The binder covers a surface of the Pectobacterium S4 domain-containing protein that combines an aromatic helical patch, exposed hydrophobic strand residues and several positively charged side chains. The binder itself is a 78-residue minibinder with three strands and two helices. All structures and binding outcomes here are computational predictions, and none comes from an assay.

Target sequence: MVGAEAADAAGKHFERVFQRHNPTEEDHLPLIVDGQAPLALIDFCSQALAEMSRSELRRLIRSGAVRVNTHKETDELAMINPEPGMLLWLGKHHRFIVR

Starting binder: SHYVMIGYARLKKSASLDALNRLLRGIEDNGLYYATSEVDGRPVVDVFVEGDLDEMSDAEFDRLPDLAQEIIEEALAQ

Computed backbone of the complex, before any changes:
Amino acid sequence: MVGAEAADAAGKHFERVFQRHNPTEEDHLPLIVDGQAPLALIDFCSQALAEMSRSELRRLIRSGAVRVNTHKETDELAMINPEPGMLLWLGKHHRFIVR
Amino acid sequence: SHYVMIGYARLKKSASLDALNRLLRGIEDNGLYYATSEVDGRPVVDVFVEGDLDEMSDAEFDRLPDLAQEIIEEALAQ
């Protein structure tokens, strides 16, 4: 693992800064997904941000503002299989991590 | 003091050392930051930009995950 150690050394300053304050946890709210998986993207988003109407969620998804594991998902009916550590971004201000 | 996650790579358990090194170098060469971890036995690399979400426009932010994806895809290409 010589290259892994070298790669870790190149990034160690950053890791040392964040090891006590995991930035991912600070940037994201926990999301617990209830019910049967897989589920449609719009239902996944609804559990994360229940106060937003389905019409608003559909517009958000179709506009390209929603990302799953950092990749845009523009089909509100795409089937999502949530698992711990999965990221859901609803624009830049509503960011979730599945538990 | 402000870091925003913009990318995420969950590598195969079989990922080569060369691929990992290319990924981390690509991140640093683009002025970005990273943290490494492990999820379900697979190496994970989180990619960050230094900045504040409140100071970024929606367009500025939206380009960053695309950049991170390009870095990841280039590094993991064979």
């Amino acid at each position: 693992m010589v290259g892994a150690e070298a790669a870790d050394a190149a990034g160690k300053h950053f890791e040392r800064v964040f090891q006590r304050h995991n930035p991912t946890e600070e940037d994201h709210l926990p999301l617990i997904v209830d019910g049967q998986a897989p589920l449609a993207l719009i239902d996944f988003c609804s559990q994360a941000l229940a106060e937003m109407s389905r019409s608003e969620l559909r517009r958000l998804i179709r506009s390209g503002a929603v990302r799953v594991n950092t990749h845009k998902e523009t089909d509100e009916l795409a089937m999502i299989n949530p698992e711990p550590g999965m990221l859901l971004w609803l624009g830049k201000h509503h960011r979730f991590i599945v538990r | 003091s402000h870091y925003v996650m913009i990318g995420y790579a969950r590598l195969k358990k079989s990922a080569s050392l060369d691929a990992l090194n290319r990924l981390l170098r690509g991140i640093e060469d683009n002025g970005l930051y990273y943290a490494t971890s492990e999820v379900d036995g697979r190496p994970v690399v989180d990619v960050f930009v230094e900045g504040d979400l409140d100071e970024m426009s929606d367009a500025e932010f939206d380009r960053l995950p695309d950049l991170a994806q390009e870095i990841i895809e280039e590094a993991l290409a064979q």

At the start, binder Y3, Y33 and F48 rest against target F18, F14 and P23, respectively. On the binder's first strand, M5 lies against target T24, H28 and L87, and Y8 against target N69 and T70. Binder loop residues L53 and M56 make backbone hydrogen bonds with target K92. The binder's second helix sets F61 against target W89 and K92, while D62 and D66 form salt bridges with target R67. Below, residues belong to the binder unless marked as the target's.

## Design 1

The L17E+D62N variant is predicted to bind about as tightly as the starting binder, which remains the current lead. Position 17, on the first helix, has no stable contact before or after. On the second helix, D62 has salt bridges to target R67 and K72, whereas neutral N62 only grazes that arginine. The binder also repositions, which may offset the lost charge pairing.

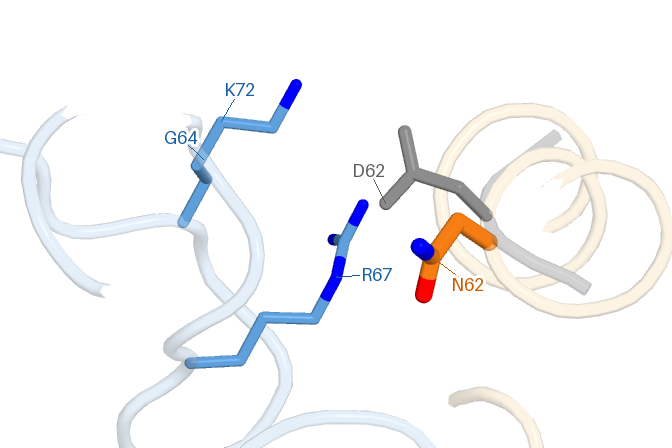
D62N near target G64, R67 and K72, with the old side chain in gray, the new one in orange and target residues in blue. Dashes in these pictures mark polar contacts in a single prediction; the text counts only contacts that most of the models share.

## Design 2

Variant Y8R+P65S has higher predicted affinity and becomes the current lead. Where Y8 lies against target N69 and T70, R8 makes a backbone hydrogen bond with target T70 and leans on target L87. On the second helix, S65 keeps proline's contact with target R67 but not with target W89. As the binder moves, M5 reaches that tryptophan and D58 loses its salt bridge to target K92. Arginine's flexible reach may help, as may removing a proline from a helix.

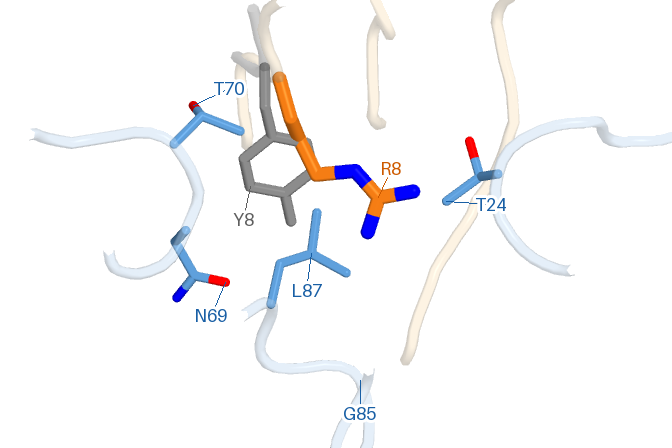
Y8R with target N69, T70, G85 and L87.

## Design 3

Against the target, M5H+D46Q is predicted to perform on par with the current lead and is not kept. H5 loses methionine's contact with target L87 but still meets target T24 and W89, and retains the backbone hydrogen bond to target R95. On the third strand, Q46 hydrogen-bonds to target T24 just as aspartate does, suggesting that this contact needs no charge.

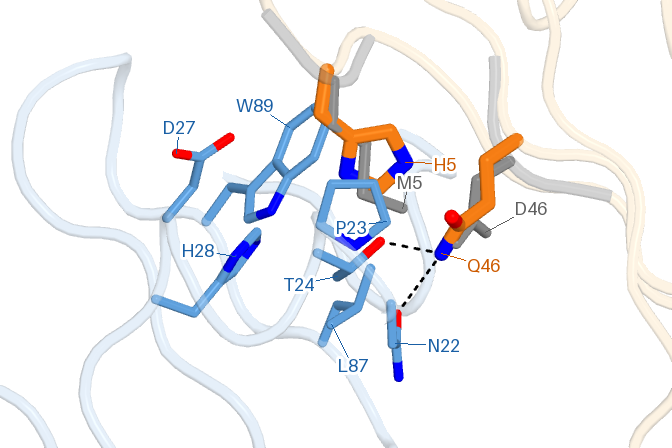
M5H and D46Q with target T24, H28, L87 and W89.

## Design 4

Put simply, M5W+G7H+F61D makes predicted binding far weaker, and the current lead stands. The binder cannot be placed reliably, so its new contacts are unknown. In the lead, M5 and F61 both rest on target W89, with G7 close by. Enlarging the two strand residues could crowd this patch, and aspartate at 61 replaces a hydrophobic ring with a charge that is costly to bury.

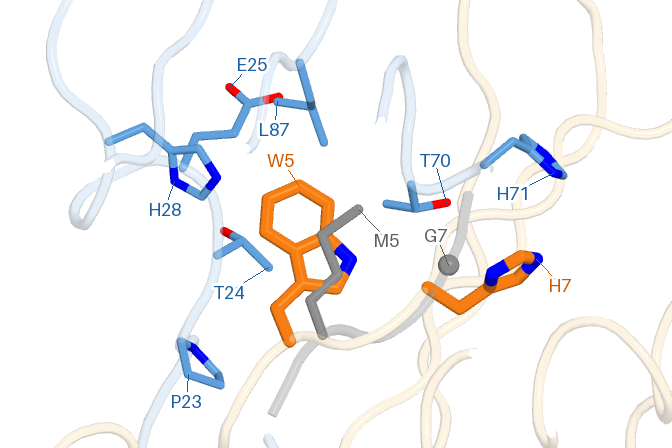
M5W and G7H with target T24, H28, T70, H71 and L87.

## Design 5

Think of L17K+Y34A+S65Q+D66G as a predicted downgrade from the current lead, so it is dropped. On the second strand, A34 loses tyrosine's contact with target A7. G66 gives up salt bridges to target R67 and K72 and may loosen its helix. Q65 still meets target R67, and K17 has no lasting partner. The binder shifts, releasing R8 from target T70 and Q69 from target H71, so the cost may be spread across several sites.

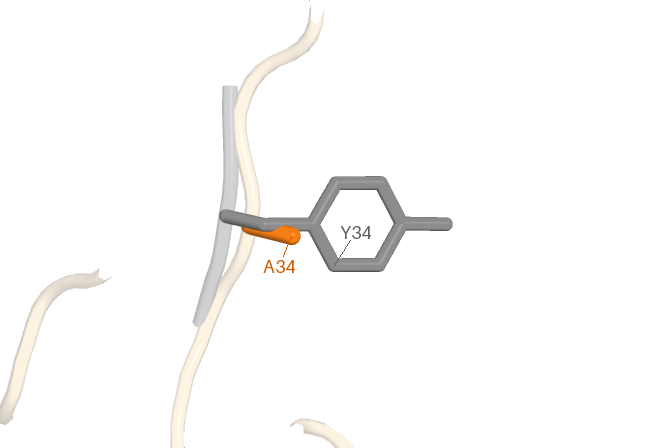
Y34A, with the old binder overlaid on the new pose and no target residue near enough to draw.

## Design 6

D46L+F48Y+Q69E appears beneficial to modelled binding and becomes the current lead. On the third strand, L46 trades a hydrogen bond with target T24 for nonpolar contact with target P23, and Y48 settles against target F14. On the second helix, E69 keeps glutamine's contacts with target H71 and adds a salt bridge to target R67. Meanwhile, R8 switches a hydrogen bond from target T70 to N69. Both the aromatic contact and the new charge pair plausibly contribute.

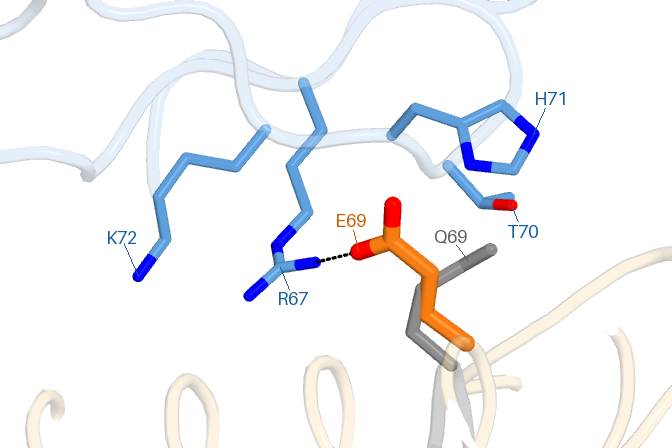
Q69E with target R67, T70, H71 and K72.

## Design 7

The I6S+R8M+S65E+E69D variant is predicted to bind far less tightly than the current lead and is set aside. M8 still lies on target L87 but lacks arginine's hydrogen bonds to target N69 and G85. The shorter D69 pairs with target R67 yet loses target H71. S6, like isoleucine, only skims target W89, and F61 leaves that ring as the binder moves. New salt bridges from E65 to target R67 and R95 apparently cannot compensate.

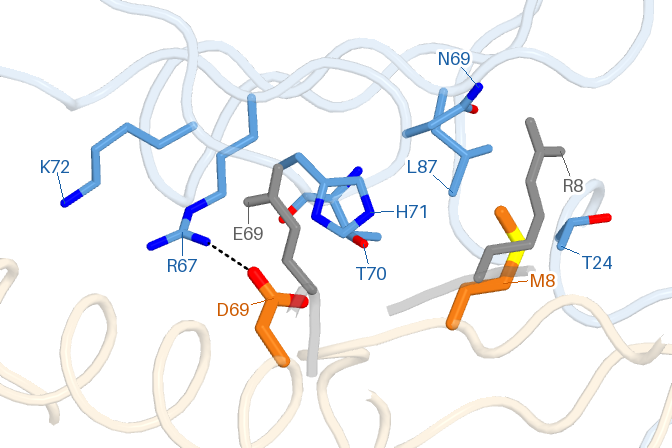
R8M and E69D with target R67, N69, H71 and L87.

## Design 8

Variant A19V+N21R+L53D+I72W shows a large drop in computed affinity, leaving the current lead in place. In the loop, D53 keeps the backbone hydrogen bond to target K92 but loses leucine's packing against that lysine. The helical positions 19, 21 and 72 have no persistent target contact in either design. The binder repositions, but the contacts alone do not explain so large a loss.

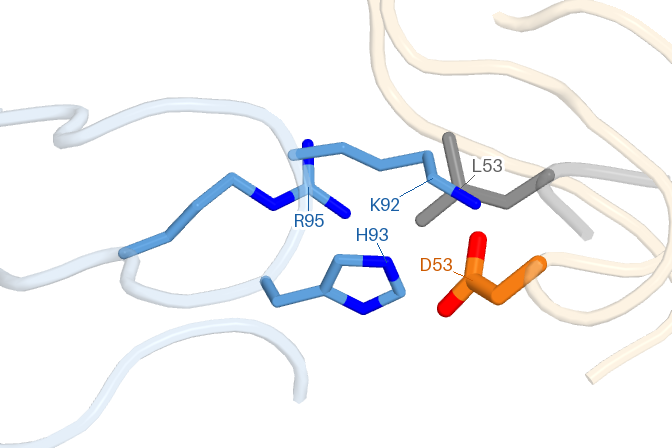
L53D with target K92, H93 and R95.

## Design 9

Against the target, G7R+Y33F+T36K+E69R is predicted to perform far worse than the current lead and is discarded. R7 hydrogen-bonds to target T70 and H71 but brings positive charge close to target R67. R69 loses glutamate's contacts, and D66 no longer pairs with target R67 in the shifted complex. On the second strand, F33 stays on target F14 and K36 only brushes target E15. Repulsion around the target's arginine is a likely contributor.

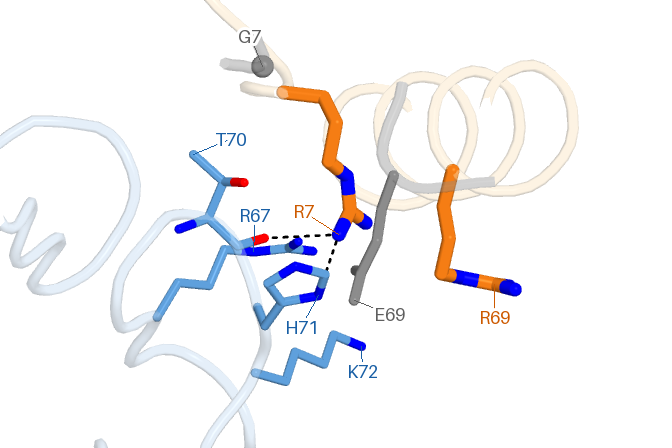
G7R and E69R with target R67, T70, H71 and K72.

## Design 10

In short, I6W+G7N+R8W is expected to make the binder hold much less tightly than the current lead, which stays. W6 gains contact with target W89, and N7 only grazes target T70 and L87. W8 loses arginine's hold on target N69, G85 and L87, and the binder sits differently. A rigid, bulky ring seems a poor substitute for a flexible hydrogen-bond donor, although its neighbors change too.

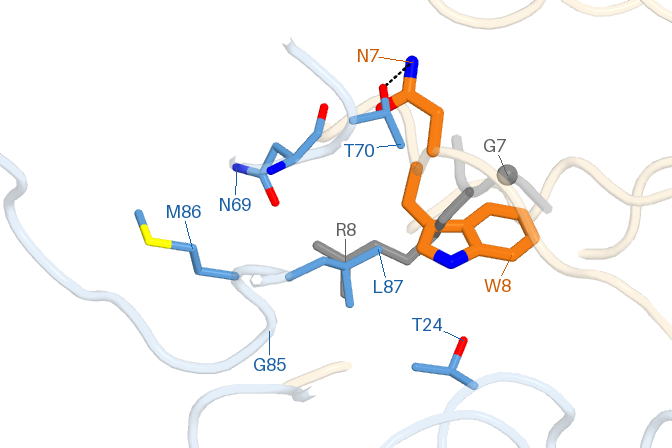
R8W and G7N with target N69, T70, G85 and L87.

## Design 11

D58E+F61M+D66A+E69Y amounts to a steep downgrade in predicted binding, and the current lead is retained. No dependable arrangement of the complex emerges. All these mutations fall on the second helix, where D58 contributes little contact in the lead. The others remove the ring facing target W89 and acids facing target R67 and K72, which could undermine the helix's grip.

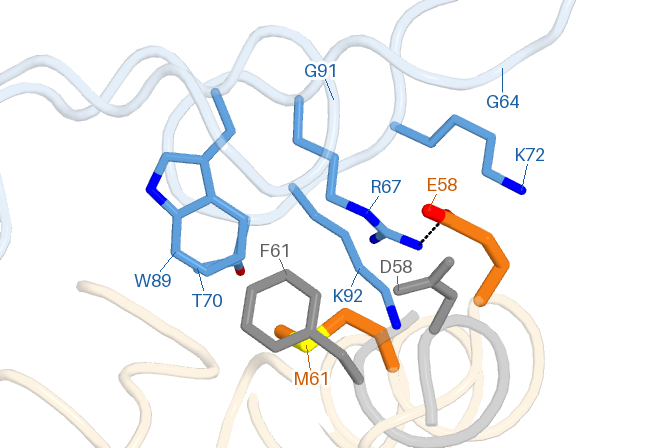
F61M and D58E with target R67, W89, G91 and K92.

## Design 12

R8Y+D58L appears detrimental to predicted binding and does not replace the current lead. Y8 preserves contact with target L87 and the hydrogen bond to the target G85 backbone, but rests against target N69 without hydrogen-bonding to it. L58 gains contact with target G91 and K92. The result fits a preference for arginine at 8, though the contacts offer no clear cause and L58 may share responsibility.

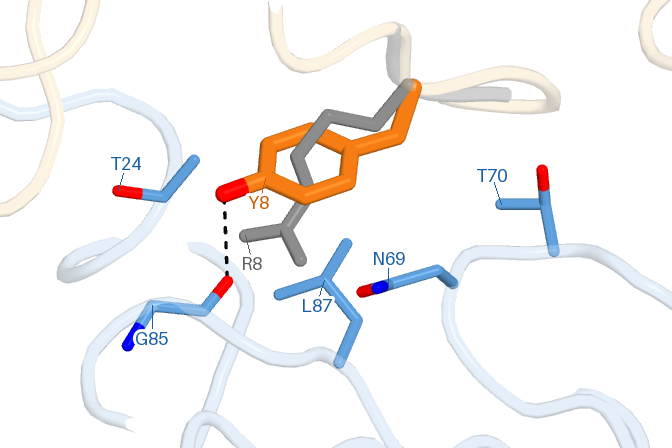
R8Y near target N69, T70, G85 and L87, with the old binder overlaid on the new pose.

## Design 13

The R10M+E69Q variant is modelled as binding about as tightly as the current lead and is not adopted. Position 10, on the first strand, has no stable target contact with either side chain. Q69 loses the salt bridge to target R67 but hydrogen-bonds to target T70 and H71. Reaching that histidine may therefore matter more than carrying a charge.

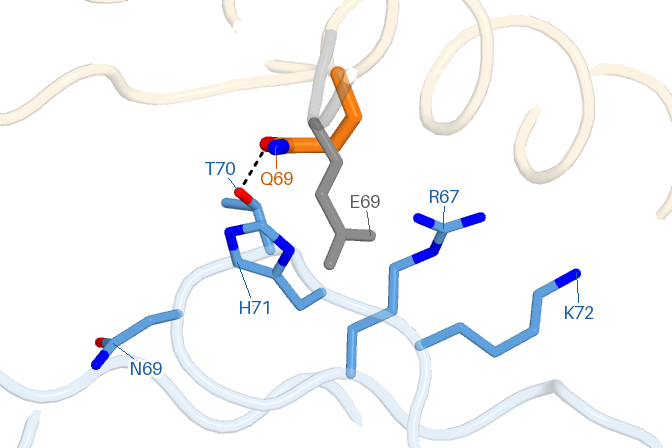
E69Q with target R67, T70 and H71.

## Design 14

Variant R10M+T36I+V39L+L46D shows increased predicted affinity and becomes the current lead. M10 here rests against target G85. On the second strand, I36 gains contact with target A7, and L39 lightly brushes target P84 and G85. Restored D46 exchanges contact with target P23 for its hydrogen bond to target T24. Elsewhere, Y34 meets target A10 and R42 pairs with target E83. Broader nonpolar coverage of small target residues may explain the gain, but no mutation is isolated.

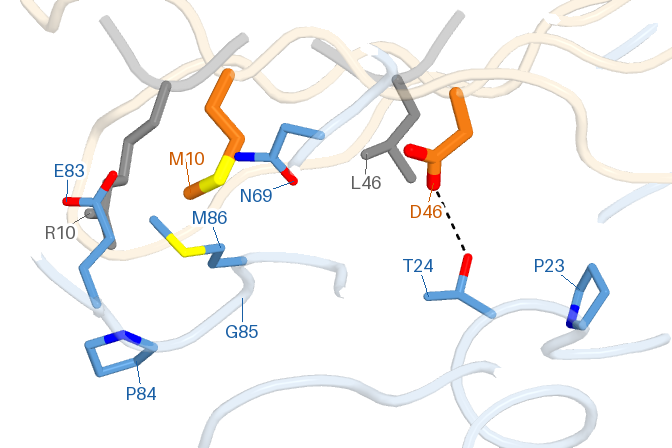
R10M and L46D with target P23, T24, E83, P84 and G85.

## Design 15

Against the target, Y3E+Y33F+A35G+Y48F is computed to perform about level with the current lead, which is kept. E3 leaves target F18, F33 moves from target F14 to R16, and G35 makes no lasting contact. F48 retains target P23 but loses target F14 and, lacking a hydroxyl, the hydrogen bond to target T24. These particular aromatic contacts seem replaceable.

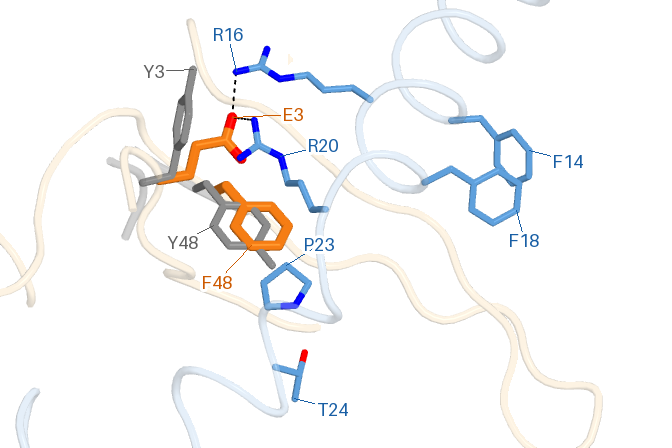
Y48F and Y3E with target F14, R16, F18, P23 and T24.

## Design 16

Put simply, D54E+D62S loosens predicted binding relative to the current lead and is left behind. Loop position 54 stays at the fringe of target K92. S62 loses the salt bridges to target R67 and K72, along with the backbone hydrogen bond to that arginine. This looks like the likelier cause, but D62N loses the same contacts without a net penalty in design 1, so their value may depend on the surrounding sequence.

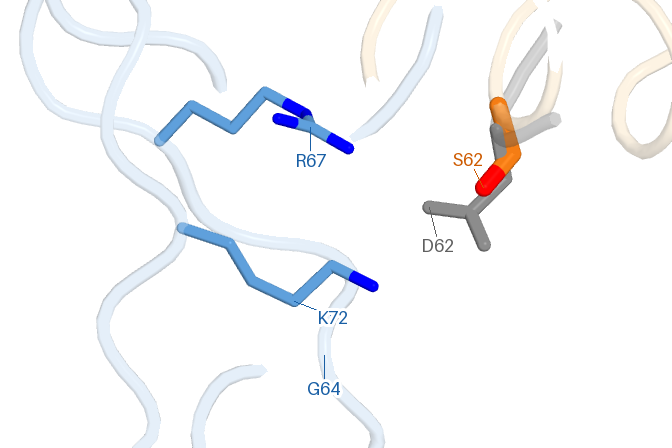
D62S with target G64, R67 and K72.

## Design 17

Think of M10D+R42K+L53D+D66E as a major predicted downgrade, with the current lead unchanged. D10 loses target G85, K42 loses the salt bridge to target E83, and E66 pairs with target K72 but no longer R67. D53 gains salt bridges to target K92 and R95, yet approaches negatively charged target D27. The binder shifts, and the M5 backbone hydrogen bond to target R95 disappears. The new charge pairs seem to come at the expense of the wider fit.

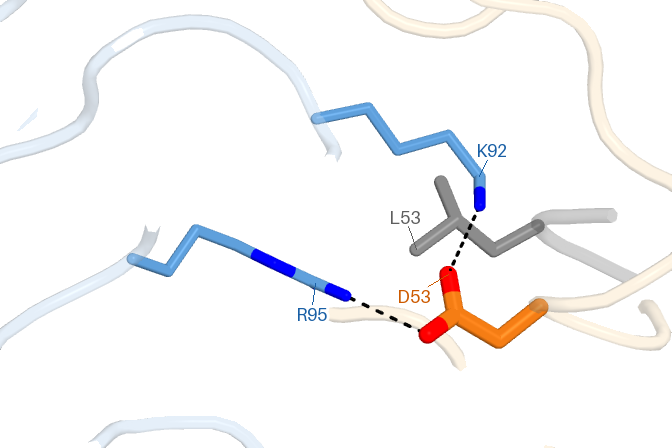
L53D with target K92 and R95.

## Design 18

G7A+K13E+L17E+I36E appears harmful to computed binding, so the current lead holds. Alanine at 7, like glycine, only skims target T70 and W89, and neither E13 in a loop nor E17 engages the target. E36 loses isoleucine's contact with target A7, whose methyl group offers nothing to a carboxylate. That mismatch is a plausible cause, though the added negative charge could also matter.

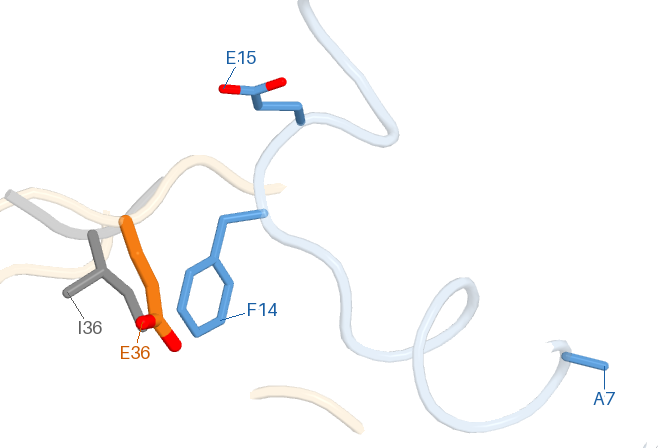
I36E with target A7, F14 and E15.

## Design 19

The Y3I+M5D variant is predicted to bind about as tightly as the current lead and is not carried forward. I3 keeps contact with target F18 and adds target F14 and P23. D5 gives up target L87 and W89 but hydrogen-bonds to target T24, and the backbone bond to target R95 survives. Gains and losses may cancel, or position 5 may act mainly through its backbone.

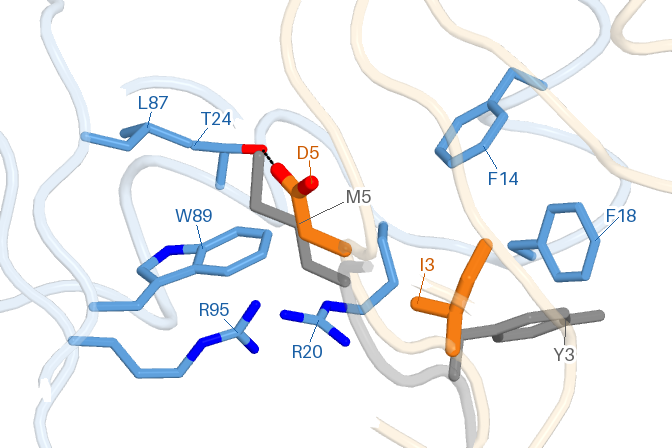
M5D and Y3I with target F14, F18, T24, L87, W89 and R95.

## Overall lead

The best binder is design 14, which carries Y8R+R10M+T36I+V39L+F48Y+P65S+Q69E relative to the start. It is predicted to bind far better than the starting binder, and its interface is modelled with confidence.

Final sequence: SHYVMIGRAMLKKSASLDALNRLLRGIEDNGLYYAISELDGRPVVDVYVEGDLDEMSDAEFDRLSDLAEEIIEEALAQ

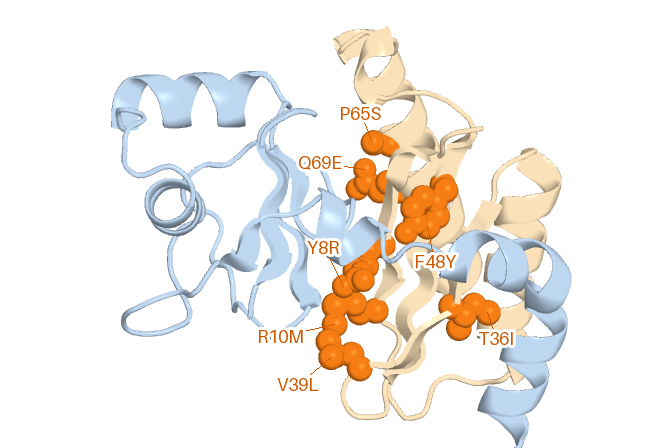
The whole final complex, with the target in pale blue, the binder in pale orange and side chains that differ from the start as orange spheres.

## What this target wants

The predictions favor an acidic helix face opposite target R67 and K72, with aspartate at binder positions 62 and 66 and serine at 65. Glutamate or glutamine at 69 reaches target H71. Alongside this face, they favor phenylalanine at 61 against target W89 and K92, and leucine at 53 against that same lysine.

On the strands, they favor glycine at 7, arginine at 8 for hydrogen bonding and contact with target L87, and a backbone hydrogen bond from position 5 to target R95. Nonpolar residues at 10 and 36 cover target G85 and A7. Positions 3, 5, 33, 46 and 48 tolerate some variety.

Changes that accompany weaker predicted binding include enlarging position 7, replacing R8 or F61, putting aspartate at 53 or a charge at 36, and bringing positive charge near target R67. Every design changes several residues at once, so these preferences are inferences from combinations.